Biochemist: The target is a DUF309 domain-containing protein from Bacillaceae.

Target sequence: MYPEEYIQYLVHFHADRDYFECHEVLEEYWKEADPRNKDSVWVGLILFAVSAYHHRRGNFKGAERTLRKSRSILDKVPLQLKELGISAREFTLLISGRLEGIAKGEPYSSPFIPLADHELASLCIRTAESLGLVWGSPSDLSDRMLIHRHSMRDRTDVILERKAAWDARNDTE

Starting binder sequence: MKFADLSPEDRAIVRREGERALARARRYFKDPARYERGFEPGLDGVARALAEGEPSIEDIDELTLTILFFMMWLENPELDQ

All structures and binding outcomes discussed here are computed predictions, not measurements.

The first design changes the binder's R to P at position 27, Y to F at position 28 and K to L at position 30. What happens?

Structural biologist: The modelled interface deteriorates, so the starting binder remains our reference, the best design so far. There, binder Y28 rests against target E28, binder K30 grazes target E32, and binder R27 has no stable contact. The variant cannot be placed reliably on the target. Proline may disrupt helix 1, but its effect isn't isolated.

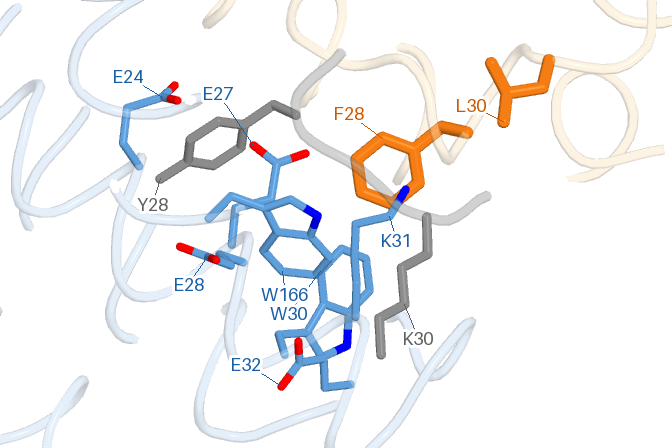
Y to F at position 28 and K to L at position 30, overlaid on the reference pose, with old side chains gray, new ones orange and target residues, including E28 and E32, blue. Each close-up shows one of several predicted models, with close polar atoms joined by dashes; only those that persist from model to model count as bonds in the text.

Biochemist: What about R to Y at position 20?

Structural biologist: The modelled interface holds steady, and the reference stays. The arginine in helix 1 has no consistent partner, whereas tyrosine lies against target R155. Binder D61 also gains a hydrogen bond to target H150, yet these additions bring no clear advantage.

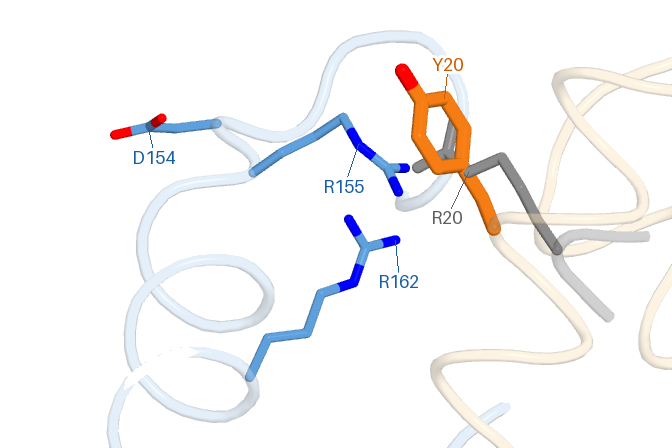
R to Y at position 20, with target D154, R155 and R162.

Biochemist: And E to T at position 62, L to K at position 68 and N to L at position 76?

Structural biologist: The modelled interface deteriorates sharply, leaving no dependable pose. Binder E62 and L68 in helix 3 have no stable target contacts, and loop residue N76 only brushes target K38, so lost contacts explain little. Lysine might disturb hydrophobic packing around position 68.

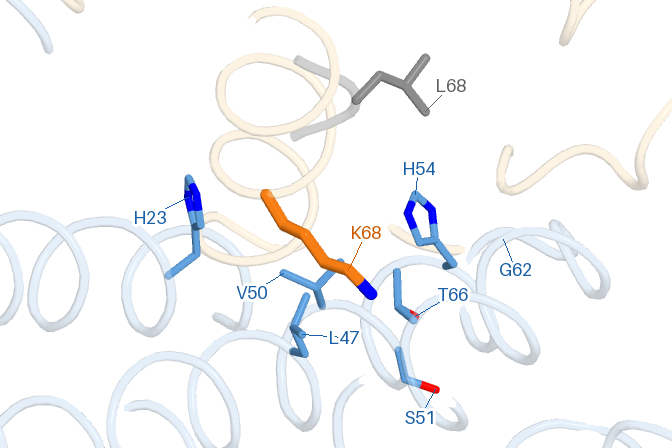
L to K at position 68, overlaid on the reference pose near target L47, V50 and H54.

Biochemist: How does D to N at position 59 fare with E to K at position 75?

Structural biologist: The modelled interface deteriorates, and the binder's placement becomes uncertain. Its loop residue D59 scarcely reaches target R57, but E75 in helix 3 forms a salt bridge with target R65. Reversing that charge could turn attraction into repulsion, though either change may contribute.

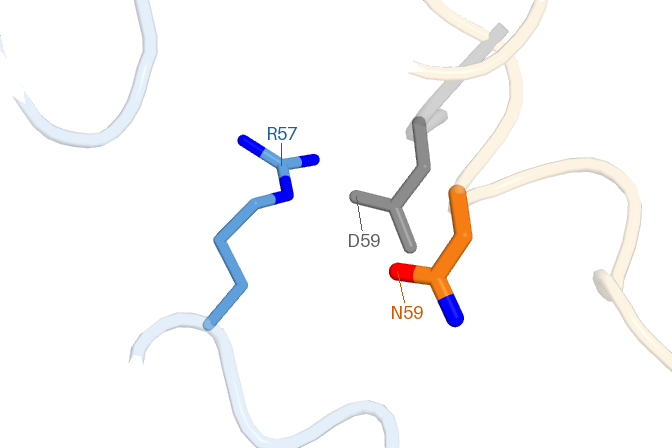
D to N at position 59, with target R57.

Biochemist: What follows from R to K at position 24 and D to N at position 31?

Structural biologist: Conservative as both are, the modelled interface deteriorates. Binder R24 in helix 1 leans on target F20 and pairs with target E24, while the binder's loop residue D31 has a backbone hydrogen bond with target K31. No trustworthy pose emerges. Lysine keeps the charge, so perhaps arginine's reach and flat end matter, or perhaps the aspartate's charge does.

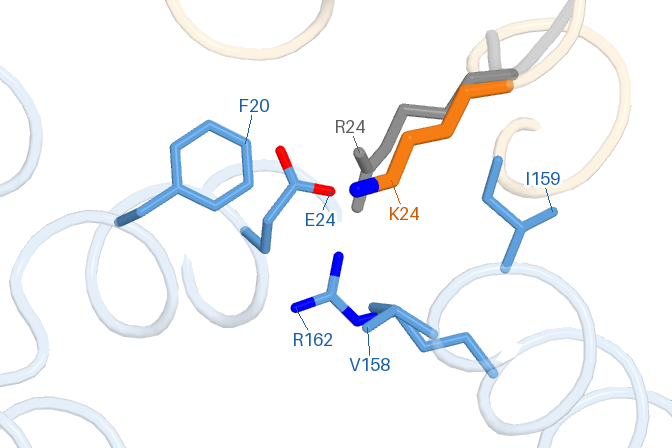
R to K at position 24, overlaid on the reference pose near target F20 and E24.

Biochemist: What does F to N at position 70 do?

Structural biologist: The modelled interface deteriorates severely. This phenylalanine in helix 3 nestles against target E27, W30 and I46, and with asparagine the binder has no reliable placement. A small polar side chain probably cannot replace the ring's broad hydrophobic surface.

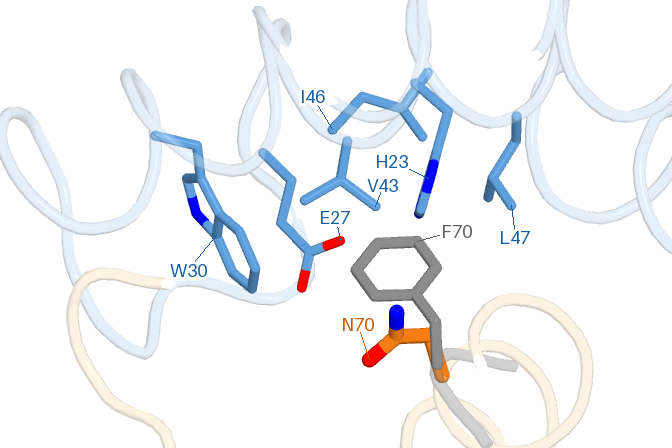
F to N at position 70, overlaid on the reference pose near target E27, W30 and I46.

Biochemist: How about R to L at position 24 with N to Y at position 76?

Structural biologist: The modelled interface deteriorates greatly, and the new contacts are uncertain. Leucine cannot reproduce the arginine's salt bridge to target E24, which is a plausible cause. However, a bulky tyrosine in the loop near target K38 could also interfere.

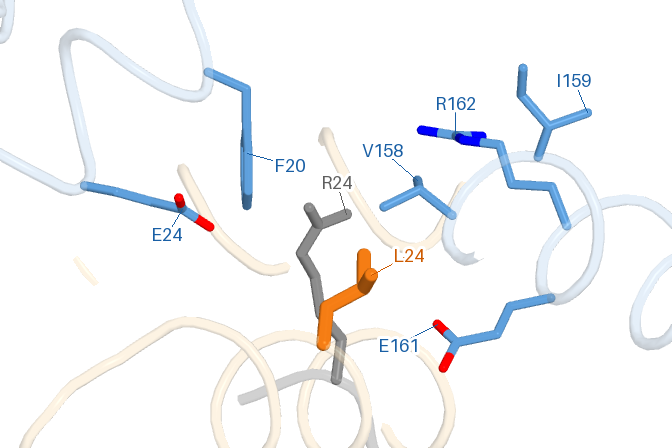
R to L at position 24, with target F20 and E24.

Biochemist: Take R to V at position 24, R to P at position 34 and L to K at position 63. What is predicted?

Structural biologist: A large deterioration of the modelled interface, with no credible pose, so the starting binder is still the reference. Valine cannot pair with target E24. Proline replaces an arginine that rests on target W30, and may distort helix 2. Lysine replaces a helix 3 leucine touching target F20 and H150. Any of these could be responsible.

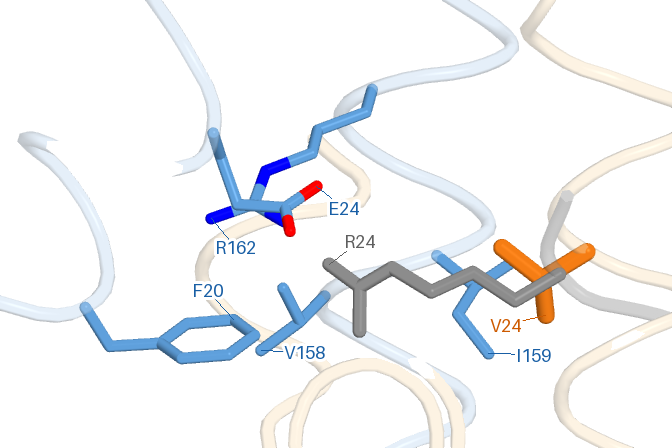
R to V at position 24, overlaid on the reference pose near target F20 and E24.

Biochemist: What about G to Y at position 45 and L to E at position 63?

Structural biologist: The modelled interface improves greatly, and this design becomes the reference. Binder E63 keeps the leucine's contacts with target F20 and H150, lies against target Y53, and hydrogen bonds to that tyrosine and the H150 backbone. In helix 2, binder Y45 just reaches target R65, where glycine had no stable contact. Glutamate seems suited to its site because its carbon stem can pack while its tip accepts hydrogen bonds, but the credit belongs to the pair of changes.

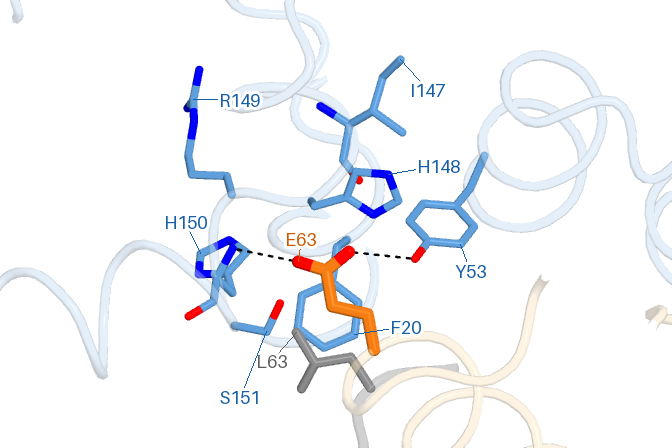
L to E at position 63, with target F20, Y53, R149 and H150.

Biochemist: And K to R at position 30, T to S at position 66 and M to Q at position 71?

Structural biologist: The modelled interface is essentially unchanged, so none is kept. Binder K30 has a salt bridge to target E32 in this reference, which arginine reduces to a glancing contact. In helix 3, serine touches target F20 as threonine does. Glutamine gives up methionine's contact with target L47, retains target T66 and hydrogen bonds to target H54. Gains and losses may cancel.

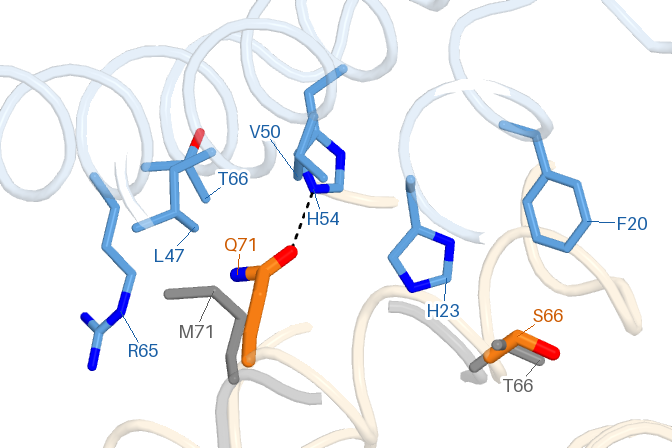
M to Q at position 71 and T to S at position 66, with target F20, L47, H54 and T66.

Biochemist: What happens with F to T at position 70?

Structural biologist: The modelled interface deteriorates sharply. The reference phenylalanine contacts target H23, E27, W30 and I46. Threonine hydrogen bonds to H23 and E27 but loses W30 and I46. Taken with the asparagine result, this suggests that polar bonds cannot make up for hydrophobic bulk here.

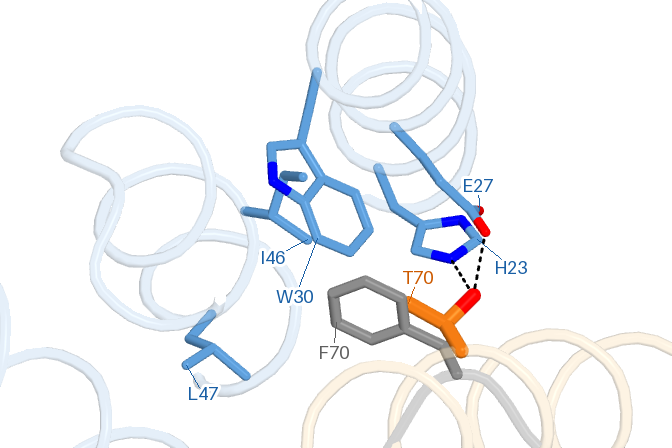
F to T at position 70, with target H23, E27, W30 and I46.

Biochemist: How do E to T at position 63 and M to L at position 71 compare?

Structural biologist: With that pair, the modelled interface deteriorates. Threonine still touches target F20 and H150 and hydrogen bonds to target Y53, but loses the packing against Y53 and the bond to the H150 backbone. Leucine keeps target T66 and loses target L47. Shorter reach at either position could account for it.

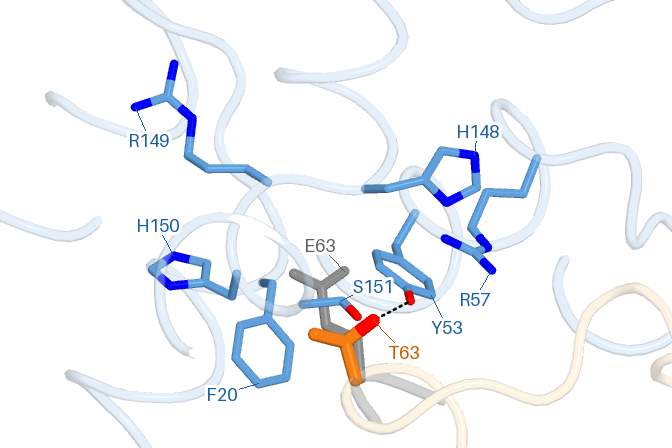
E to T at position 63, with target F20, Y53 and H150.

Biochemist: What about E to A at position 52, P to I at position 55 and T to H at position 64?

Structural biologist: The modelled interface deteriorates, and the reference stands. These positions only skim the target before and after: 52 in helix 2 near target K61, 55 in a loop near target N59, and 64 in helix 3 near target Y53 and R57. The contacts offer no clear explanation.

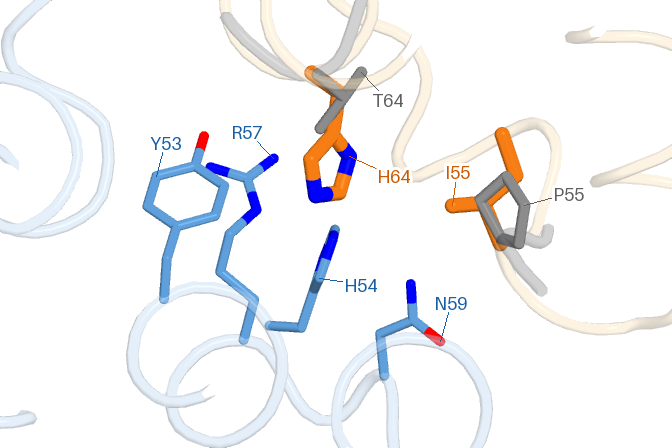
T to H at position 64 and P to I at position 55, with target Y53, H54, R57 and N59.

Biochemist: And Y to R at position 28, P to T at position 55 and D to L at position 59?

Structural biologist: Here the modelled interface improves, making this design the reference. Binder Y28 only grazes target E28, whereas arginine forms salt bridges with target E21, E24 and E28. Position 55 still brushes target N59, and position 59 trades a backbone hydrogen bond with target R57 for packing against N59. Elsewhere, binder E63 gains a salt bridge to target R149, and binder T64 a hydrogen bond to target R57. A positive charge facing an acidic patch is a likely benefit, though no design tests it alone.

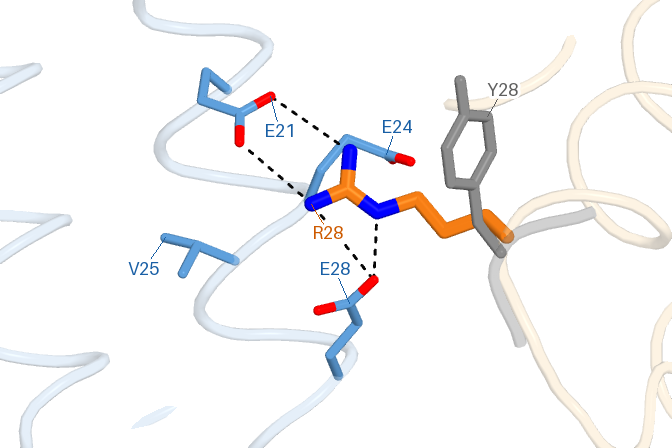
Y to R at position 28, with the old binder overlaid on the new pose near target E21, E24 and E28.

Biochemist: What comes of I to M at position 67 and F to W at position 70?

Structural biologist: The modelled interface stays about level, so neither is carried forward. In helix 3, methionine keeps isoleucine's contacts with target F20, V50 and Y53 and adds H23. Tryptophan retains target H23, E27 and I46, loses W30, and reaches V43 and L47. This surface apparently accommodates other large hydrophobic side chains.

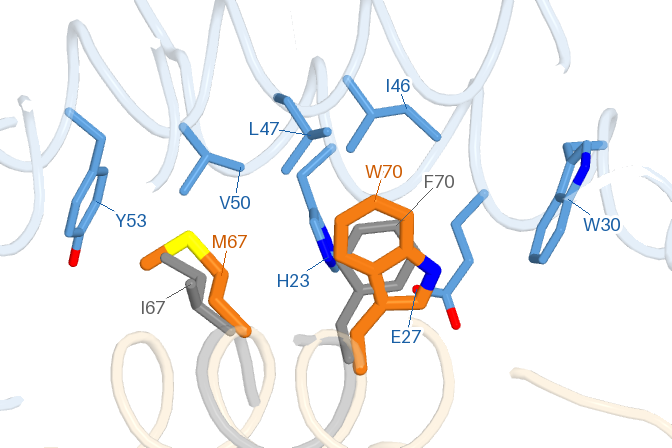
F to W at position 70 and I to M at position 67, with target H23, W30, I46, V50 and Y53.

Biochemist: What does W to L at position 73 do?

Structural biologist: The modelled interface improves, and the change is kept. This helix 3 tryptophan touches target W30 and K38 in the starting binder but has no stable contact in the reference, and leucine merely brushes K38. Elsewhere, binder R34 and Y35 gain packing against target K31 and E27, respectively, and binder D80 gains a salt bridge to target K31. The smaller side chain may help indirectly, by letting its surroundings settle.

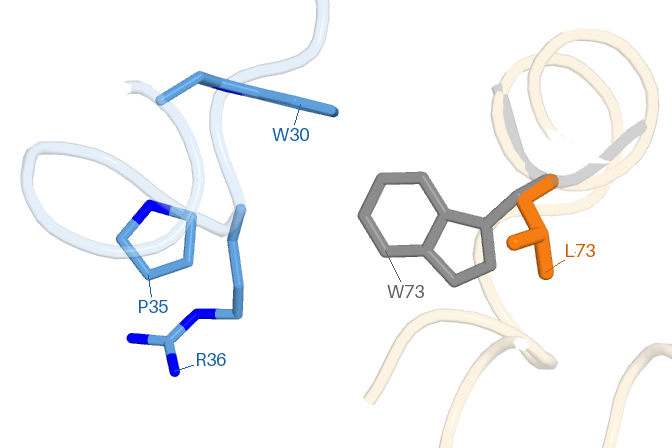
W to L at position 73, with target W30, P35 and R36.

Biochemist: Which design ranks best overall?

Structural biologist: That one, whose modelled interface improves greatly on the start and is confidently predicted. It carries Y to R at position 28, G to Y at position 45, P to T at position 55, D to L at position 59, L to E at position 63 and W to L at position 73.

Its sequence is: MKFADLSPEDRAIVRREGERALARARRRFKDPARYERGFEPGLDYVARALAEGETSIELIDEETLTILFFMMLLENPELDQ

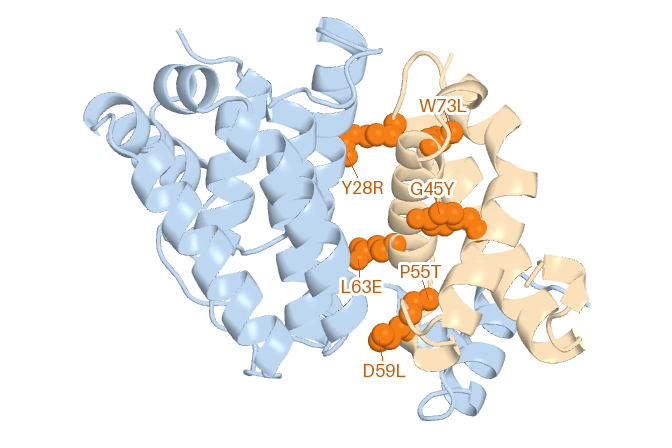
The whole final complex, with the target pale blue, the binder pale orange and side chains that differ from the start as orange spheres.

Biochemist: So what does this target want from a binder?

Structural biologist: The predictions favor a hydrophobic face on helix 3, with binder I67, F70, M71 and L74 covering the target surface around W30, I46, L47 and V50. The clearest evidence is for a large aromatic residue at position 70, while leucine is preferred to tryptophan at 73.

Around that face, they favor complementary charges: arginines at binder positions 24 and 28 toward target E21, E24 and E28, glutamate at 63 toward target Y53 and R149, and glutamate at 75 toward target R65 and K69. These preferences rest on combined changes and are less certain.

They argue against small polar residues at 70 and, more tentatively, against replacing binder R24, putting lysine at 63, 68 or 75, or introducing proline into the helices.